The target is a cupin type-2 domain-containing protein from Chloroflexota, possibly a single domain of it.

Target sequence: MKKLKATIHKFSGHWPLKLRWENQRSRDYHASHVSSVSETWLIGKPEGAENFAMRYYKVGEEGFSRKEQHPYDHGILILHGQGLVHLGDSDHPISQGDVVYIPADMEHQLINTSQEPLGFLCIIPARREKNGAVVWADENIVFD

Starting binder sequence: MLTEEQKKEILEAIEKLKRALKKAKAESDRAIIKILIRFLSRIYRGELKVSEETRQKILEEARKQANQ

Computed backbone of the complex, before any changes:
């Protein structure tokens, strides 16, 4: 019988621009090269997450993510800042409080068109099956 | 401390991006092109110093945007 274990990552930063959590796993996500993009994993394999992972992204002034598509969907909540999101064939302004659902296989990109950091939570599946084995979304990531 | 060859390379990338901006319709494409022009211009004017590796990666991104 598997024991249930819960985790609390206490917030230790300052809203809205200095978000930090105890025991956070962060790395530079080298996407735009014009400004920093950081990725912080809040929920994933160490927490025993089976269905979803949760990450915080911070896109610096006039930065942008890579244009990507994946065989899984994303749930996004904009925590601070503003910019644009490319979704398939169209582009949309986004700002604090907005929620974005990105279907599987839809091309997407987030662009910070402002002088303030753009920050958002991103939810994705925690695991997938690959060649008969379970692979975690944070498998093989090297954190700072 | 850019060389004259490095300055020429940056100016050529900026010119290509300006031409691409005239043709770009998607707001996301236009935004990225403008960002790259501003960043490359700051490097050219000596207002921003980057490593050679970073400069080449930015130039590659500029080529991708200009050739869309």
């Amino acid at each position: 019988m598997k024991k249930l274990k819960a985790t609390i990552h206490k917030f230790s930063g300052h809203w809205p621009l200095k978000l930090r959590w105890e025991n956070q796993r962060s790395r530079d996500y080298h996407a735009s090269h014009v400004s920093s993009v950081s990725e912080t994993w809040l929920i994933g394999k160490p927490e025993g997450a089976e269905n979803f992972a949760m990450r915080y992204y911070k896109v610096g002034e006039e930065g942008f993510s890579r244009k990507e598509q994946h065989p899984y969907d994303h749930g996004i909540l904009i925590l601070h800042g503003q910019g644009l999101v490319h979704l398939g064939d169209s582009d949309h302004p986004i700002s604090q409080g907005d929620v974005v659902y990105i279907p599987a296989d839809m091309e997407h990109q987030l662009i910070n068109t402002s002088q303030e950091p753009l920050g958002f939570l991103c939810i994705i599946p925690a695991r997938r099956e690959k060649n008969g084995a379970v692979v975690w979304a944070d498998e093989n990531i090297v954190f700072d | 401390m850019l060389t004259e060859e490095q300055k020429k390379e940056i100016l050529e990338a900026i010119e290509k991006l300006k031409r691409a901006l005239k043709k770009a319709k998607a707001e996301s494409d236009r935004a990225i092109i403008k960002i790259l022009i501003r960043f490359l211009s700051r490097i050219y004017r000596g207002e921003l110093k980057v490593s050679e590796e970073t400069r080449q990666k930015i130039l590659e991104e500029a080529r991708k945007q200009a050739n869309q």

All structures and binding outcomes here are computed predictions, with no affinity measurements behind them.

## Round 1: R42K

Arg42, on the binder's second helix, has no lasting contact with the target, so what does R42K do? The modelled interaction gets weaker, and the starting design remains the running best. The lysine variant cannot be placed reliably on the target, which the arginine's contacts do not explain.

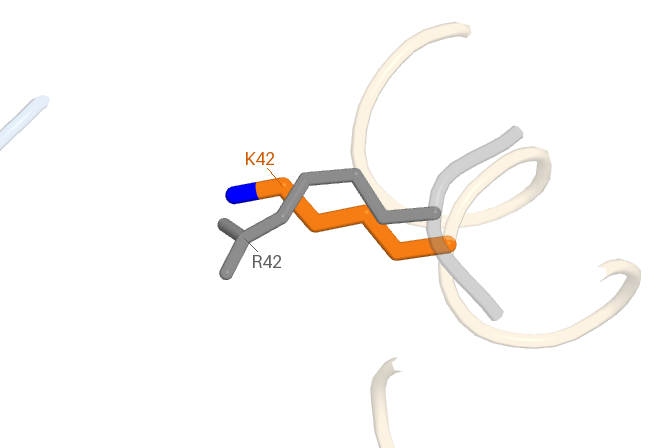
R42K, with no target residue close enough to draw; in the close-ups the old side chain is gray, the new one orange and target residues blue. In every panel, a dashed line is a polar contact in that particular model; a bond that most other predictions lack is treated as absent in the text.

## Round 2: E27M, F39K, T54Q

On the binder's second helix, Glu27 lies against the target's Leu84 and hydrogen-bonds through its backbone to Asp91, while Phe39 touches the target's Val34. Thr54, on the third helix, grazes the target's His33. What follows from E27M, F39K and T54Q together?

The modelled interaction gets much stronger, and all three enter the running best. Met27 keeps the backbone bond and rests against both Leu84 and Asp91. Lys39 still touches Val34, Gln54 makes no regular contact, and the binder's Asp29 loses its salt bridge to the target's Lys67. Removing a negative charge beside Asp91 may help, but no substitution can be credited alone.

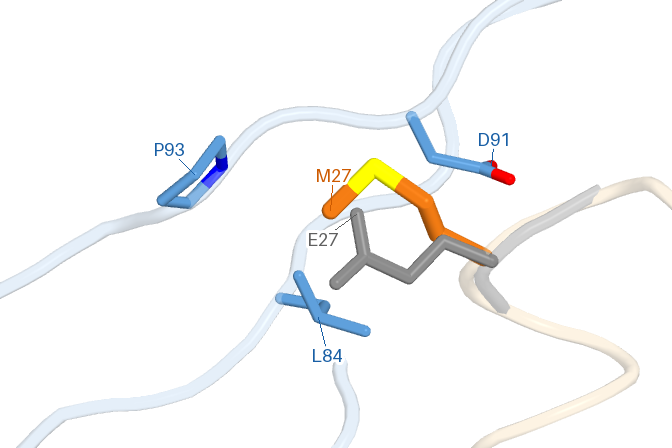
E27M beside the target's Leu84, Asp91 and Pro93.

## Round 3: I35V

The binder's Ile35, on the second helix, rests against Glu62 and Phe64 in a target loop. How does I35V, one carbon smaller, compare? It leaves the modelled interaction much weaker and is dropped. Valine still reaches Glu62 but not Phe64, suggesting that nonpolar contact with this ring matters.

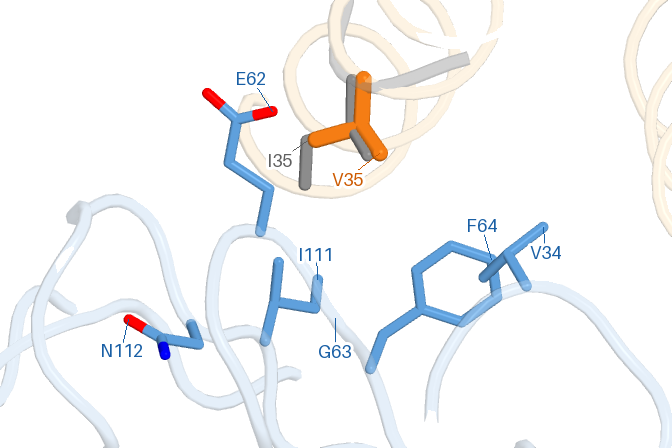
I35V with the target's Val34, Glu62, Gly63 and Phe64.

## Round 4: M27R, Q54N, K57W

The binder's Met27 touches the target's Leu84 and Asp91, while its Gln54 and Lys57 have no consistent partners. What comes of M27R, Q54N and K57W?

The modelled interaction weakens, so the running best stands. Arg27 adds a hydrogen bond to Asp91's backbone but gives up methionine's close fit. Asn54 meets the target's His33, and Trp57 its Ser32 and Val34. The lost Leu84 contact may outweigh these gains, though the effects cannot be separated.

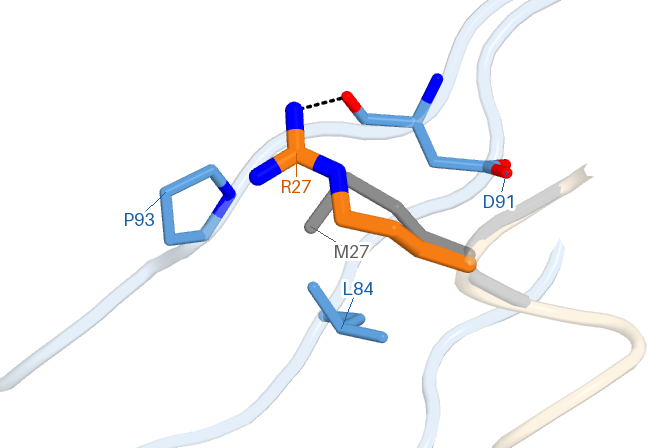
M27R near the target's Leu84, Asp91 and Pro93.

## Round 5: I35Y

What happens when I35Y puts an aromatic ring where the binder's Ile35 meets the target's Glu62 and Phe64? A weaker modelled interaction results, and isoleucine stays. Tyrosine touches the target's Ser35, Glu62, Gly63 and Phe64 and hydrogen-bonds to Val34's backbone. However, the binder's Lys-free neighbourhood shifts: Arg38 fits less closely against Glu62, and its Glu61 leaves Phe64. The ring may be crowding out other contacts.

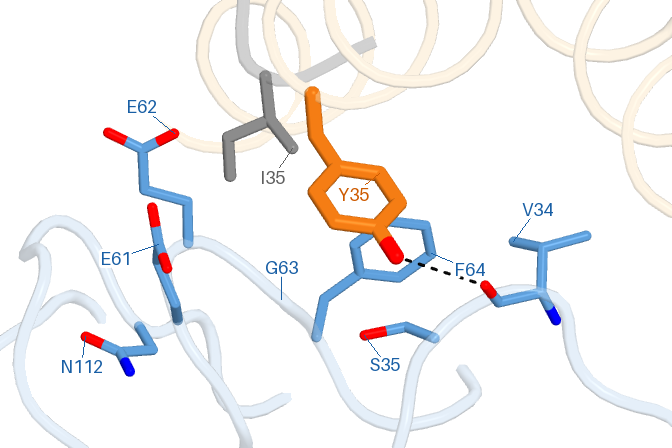
I35Y among the target's Val34, Ser35, Glu62, Gly63 and Phe64.

## Round 6: I32Q

The binder's Ile32, on the second helix, sits against the target's Phe64 and Ile111. How does the polar substitution I32Q fare? The modelled interaction gets weaker, and it is set aside. Glutamine keeps both contacts and adds a hydrogen bond to the target's Gln109. That bond probably fails to repay the cost of drawing an amide out of water onto a nonpolar patch.

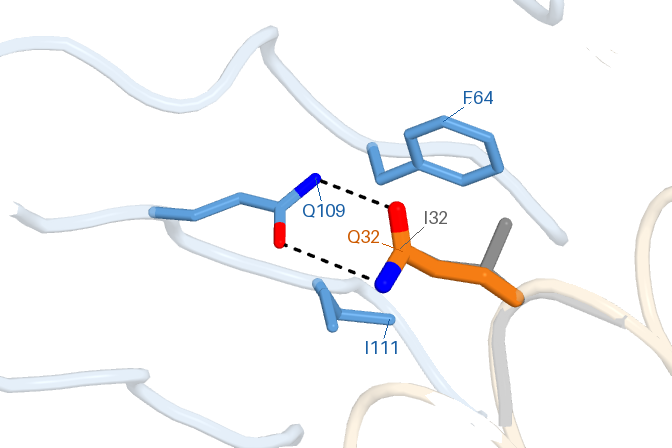
I32Q with the target's Phe64, Gln109 and Ile111.

## Round 7: R38K

Arg38, on the binder's second helix, leans on the target's Glu62 and forms a salt bridge with it. Does R38K, which keeps the charge, make a difference? The modelled interaction gets stronger, and Lys38 joins the running best. Lysine makes the same contacts, so they do not account for the gain.

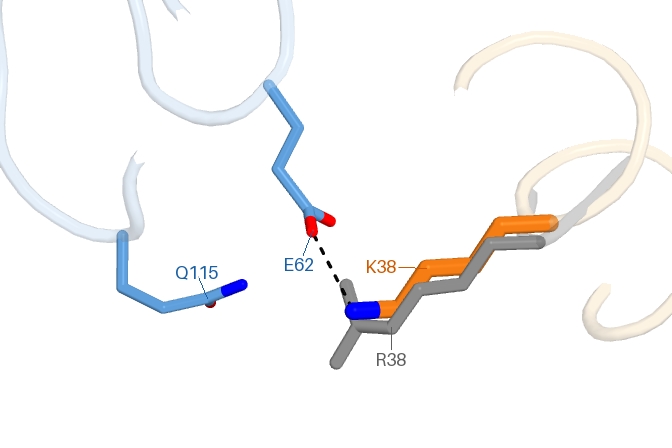
R38K near the target's Glu62 and Gln115.

## Round 8: I32Q, K57R, E61K

In the running best, Ile32 touches the target's Phe64 and Ile111. On the binder's third helix, Lys57 now touches the target's Ser32 and bonds to its Ala31 backbone, while Glu61 meets the target's Val34 and Phe64. What do I32Q, K57R and E61K do?

They make the modelled interaction much weaker, and none is kept. Gln32 again bonds to the target's Gln109, but Arg57 loses Ser32 and Lys61 loses Val34. I32Q was unfavorable alone and probably contributes, while the others may add to the cost.

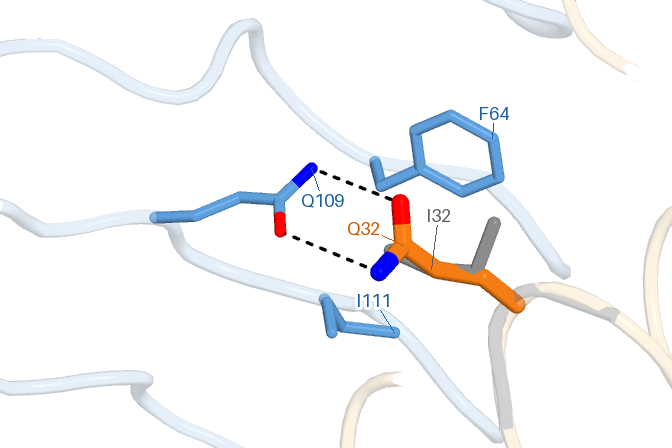
I32Q beside the target's Phe64, Gln109 and Ile111.

## Round 9: A13G, K38R, E53K

The binder's Ala13 (first helix) and Glu53 (third helix) have no regular target partners, while Lys38 pairs with the target's Glu62. Where do A13G, K38R and E53K lead?

To a weaker modelled interaction, leaving the running best unchanged. Arg38 keeps the salt bridge but fits less closely, and Gly13 and Lys53 gain no contacts. This agrees with round 7, though glycine could also loosen its helix.

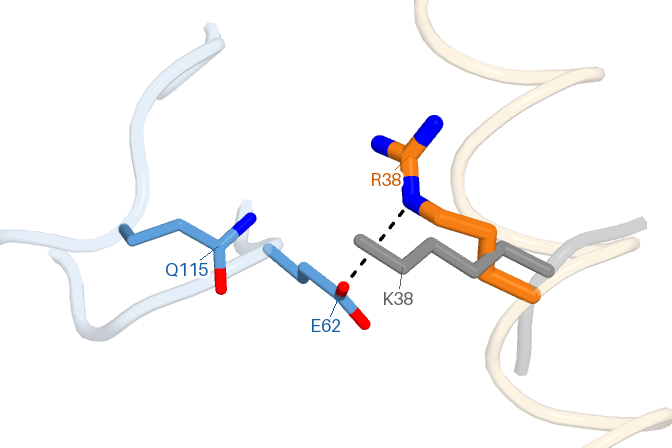
K38R with the target's Glu62 and Gln115.

## Round 10: M27H, K39H, K57S

The binder's Met27 rests on the target's Leu84 and Asp91, Lys39 now bonds to the target's Glu62 backbone, and Lys57 reaches the target's Ala31 and Ser32. What is the effect of M27H, K39H and K57S?

The modelled interaction weakens, and the set is discarded. His27 retains only the backbone bond to Asp91. His39 keeps its bond and touches the target's Val34, while Ser57 bonds to the target's His33. The binder's Glu61 also turns to His33, leaving Val34 and Phe64. Lost nonpolar contact is a plausible cause.

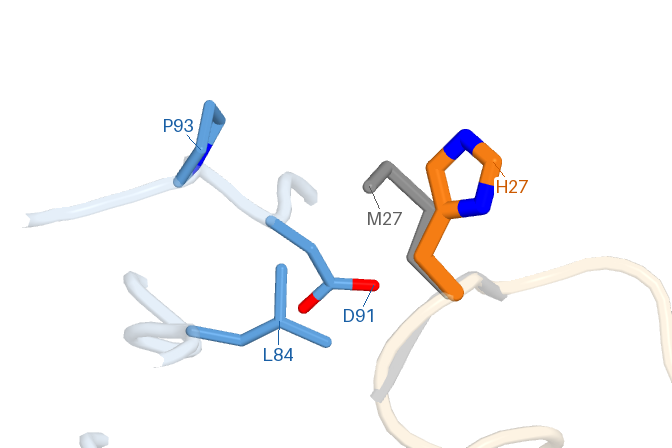
M27H beside the target's Leu84, Asp91 and Pro93.

## Round 11: A31Y

Ala31, on the binder's second helix, only brushes the target's Leu84, Ile111 and Thr113. What does the larger side chain of A31Y bring? The modelled interaction becomes much weaker, so alanine remains. Tyrosine settles against Leu84 and Thr113, but the binder's Met27 loosens from the target's Asp91, Leu36 from Phe64, and Lys39 from Glu62. The ring probably wedges the helix out of position.

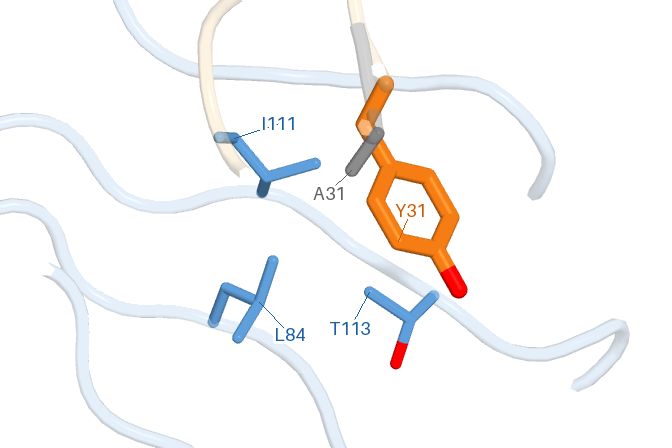
A31Y with the target's Leu84, Ile111 and Thr113.

## Round 12: I32L, K38S, E61R

The binder's Ile32 touches the target's Phe64 and Ile111, its Lys38 pairs with Glu62, and its Glu61 meets Val34 and Phe64. How do I32L, K38S and E61R compare?

The modelled interaction is about unchanged, and the running best is retained. Leu32 keeps both nonpolar contacts, while Arg61 holds only Val34. Ser38 hydrogen-bonds to Glu62, and the binder's Arg42 takes over the salt bridge, which may compensate for the missing lysine.

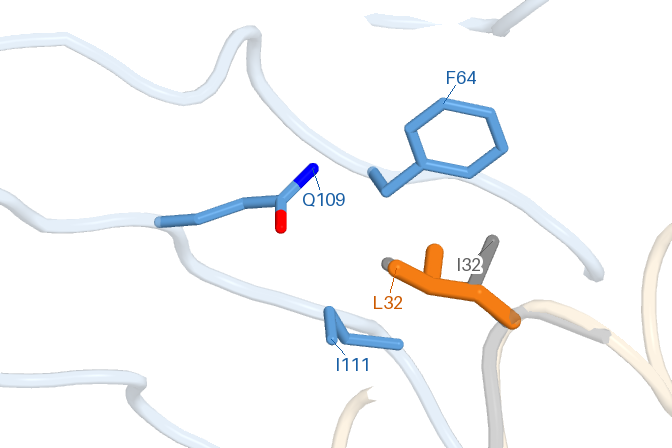
I32L with the target's Phe64, Gln109 and Ile111.

## Round 13: L36Y

Leu36, on the binder's second helix, lies against the target's Phe64. What does L36Y do here? It strengthens the modelled interaction and is carried into the running best. Tyrosine spans the target's Val34 and Phe64, and the binder's Ile35, Lys39 and Ile58 gain contact with the target's Gly63, Val34 and His33, respectively. The binder's Glu61 leaves Val34 and Phe64, and Lys39 loses its backbone partner. The broad ring probably covers the nonpolar surface between the two loops better than leucine.

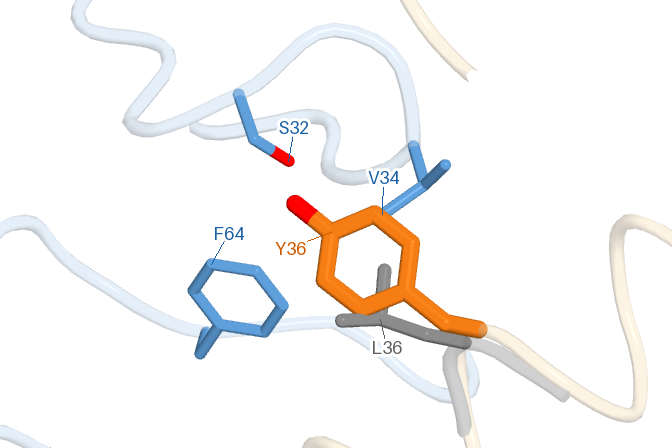
L36Y with the target's Ser32, Val34 and Phe64.

## Round 14: M27L, K57R, E61A

The binder's Met27 touches the target's Leu84 and Asp91, and its Lys57 now touches His33. Its Glu61 lies against the target's Ser32 and His33, hydrogen-bonding to the histidine's side chain and backbone. What results from M27L, K57R and E61A?

The modelled interaction is much weaker, and all three are dropped. Leu27 preserves methionine's contacts, but Arg57 only skims His33, and Ala61 touches it without hydrogen bonds. A looser hold on this loop is the likely reason, though no substitution is isolated.

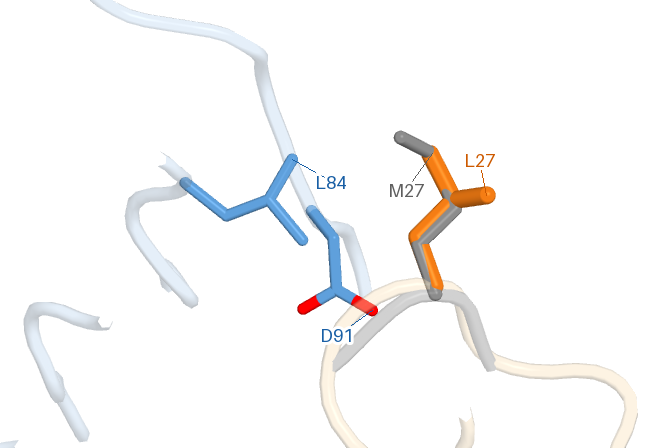
M27L beside the target's Leu84 and Asp91.

## Round 15: I35Y, Y36A, K57R

The binder's Ile35 covers the target's Glu62, Gly63 and Phe64, Tyr36 covers Val34 and Phe64, and Lys57 touches His33. What happens with I35Y, Y36A and K57R?

The modelled interaction gets far weaker, so the running best holds. No dependable bound arrangement emerges from which to read contacts. Rounds 5 and 13 suggest that adding bulk at binder position 35 and removing it at 36 could both hurt.

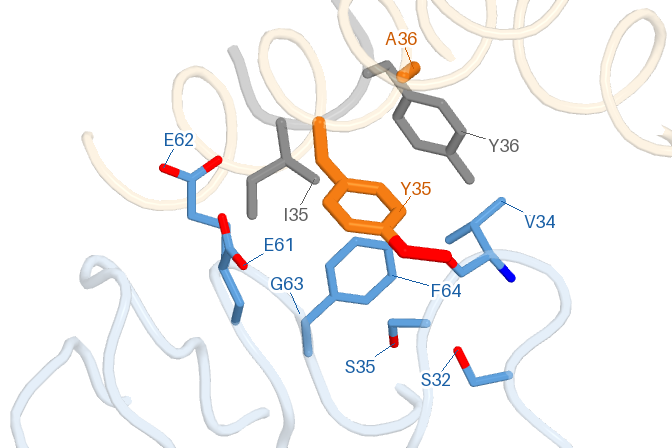
I35Y and Y36A near the target's Ser32, Val34, Glu62 and Phe64.

## Round 16: M27F, S28Y, K57L

Next to the binder's Met27, which touches the target's Leu84 and Asp91, Ser28 hydrogen-bonds to Asp91 through both side chain and backbone. The binder's Lys57 rests on the target's His33. How do M27F, S28Y and K57L fare?

They greatly weaken the modelled interaction and are not adopted. Phe27 loses Leu84 and its backbone bond. Tyr28 reaches the target's Lys67, His86 and Ile111 but keeps only its backbone bond to Asp91, while Leu57 still touches His33. Adjacent rings may be too bulky for the close approach to Asp91's strand.

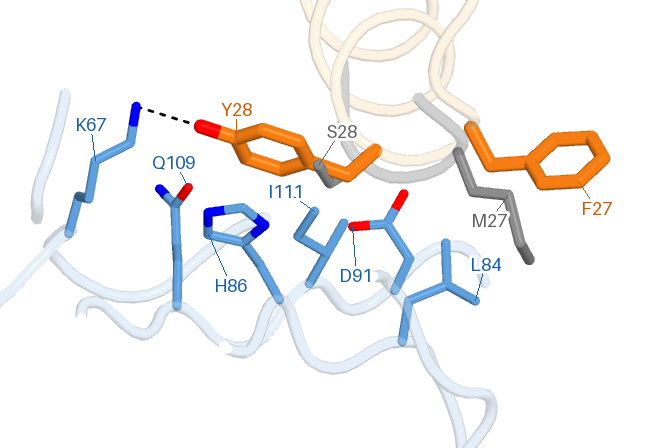
S28Y and M27F with the target's Lys67, Leu84, His86, Asp91 and Ile111.

## Round 17: K39R

The binder's Lys39 lies against the target's Val34. What changes with K39R? The modelled interaction gets much weaker, and lysine stays. Arginine leaves Val34 for a salt bridge and a backbone hydrogen bond with the target's Glu62. Meanwhile the binder's Ile35 loses Gly63, Tyr36 loses Val34, and Glu61 loses a bond to His33. The new pairing seems to come at the expense of the surrounding fit.

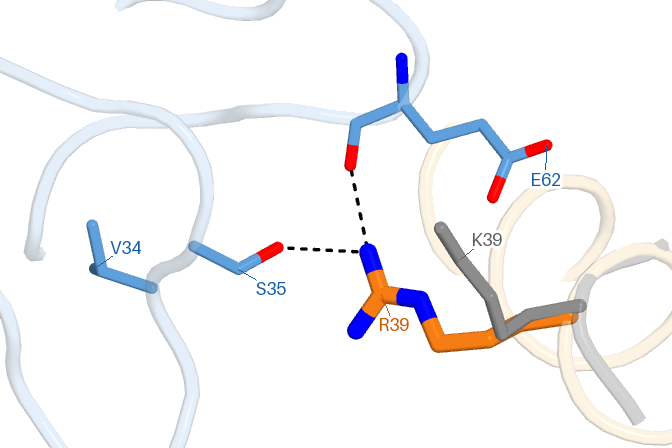
K39R with the target's Val34, Ser35 and Glu62.

## Round 18: Y36L, Q54I, K57A

The binder's Tyr36 spans the target's Val34 and Phe64, Gln54 has no lasting partner, and Lys57 touches the target's His33. What do Y36L, Q54I and K57A produce?

A much weaker modelled interaction, so none is carried forward. Leu36 only grazes Val34 and Phe64, and Ile54 and Ala57 make just faint contacts. The neighbouring contacts gained in round 13 disappear too, which points to the missing tyrosine as part of the cause.

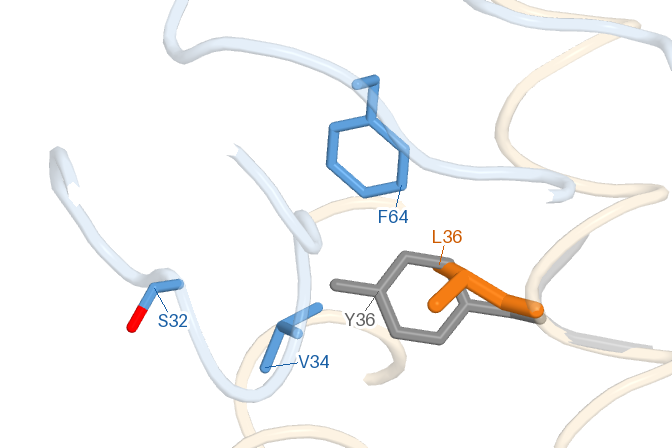
Y36L with the target's Ser32, Val34 and Phe64.

## What the predictions favor

The best design overall comes from round 13 and carries E27M, L36Y, R38K, F39K and T54Q. Its modelled interaction is much stronger than the starting design's, and its interface is predicted with confidence.

Final binder sequence: MLTEEQKKEILEAIEKLKRALKKAKAMSDRAIIKIYIKKLSRIYRGELKVSEEQRQKILEEARKQANQ

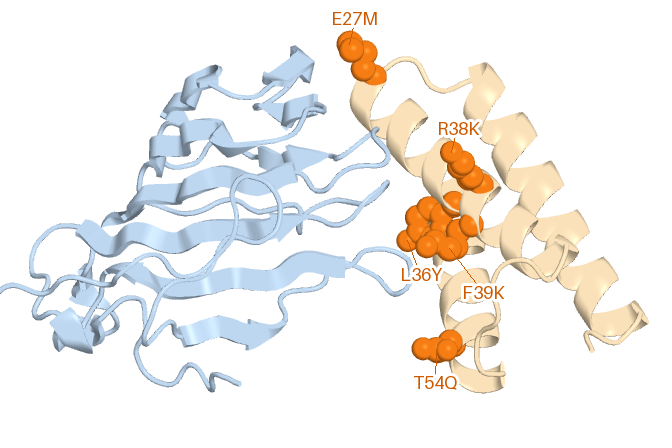
The final complex, with the target pale blue, the binder pale orange and side chains that differ from the start as orange spheres.

The predictions favor a second helix that closely covers the target's Val34, Phe64 and Ile111. That calls for an aliphatic side chain at binder position 32, isoleucine at 35 and tyrosine at 36, with small alanine at 31. Lysine is preferred to arginine both at 38, which pairs with the target's Glu62, and at 39, against Val34.

On either side, the evidence comes from combined substitutions and is less certain. It favors a flexible nonpolar residue at binder position 27 against the target's Leu84, and serine at 28 bonding to Asp91. On the third helix, Lys57, Ile58 and a hydrogen-bonding Glu61 hold the target's His33 loop.

The predictions argue against bulky rings at binder positions 31 and 35, a shorter side chain at 35, a polar amide at 32, and new hydrogen bonds or salt bridges that cost the existing nonpolar fit.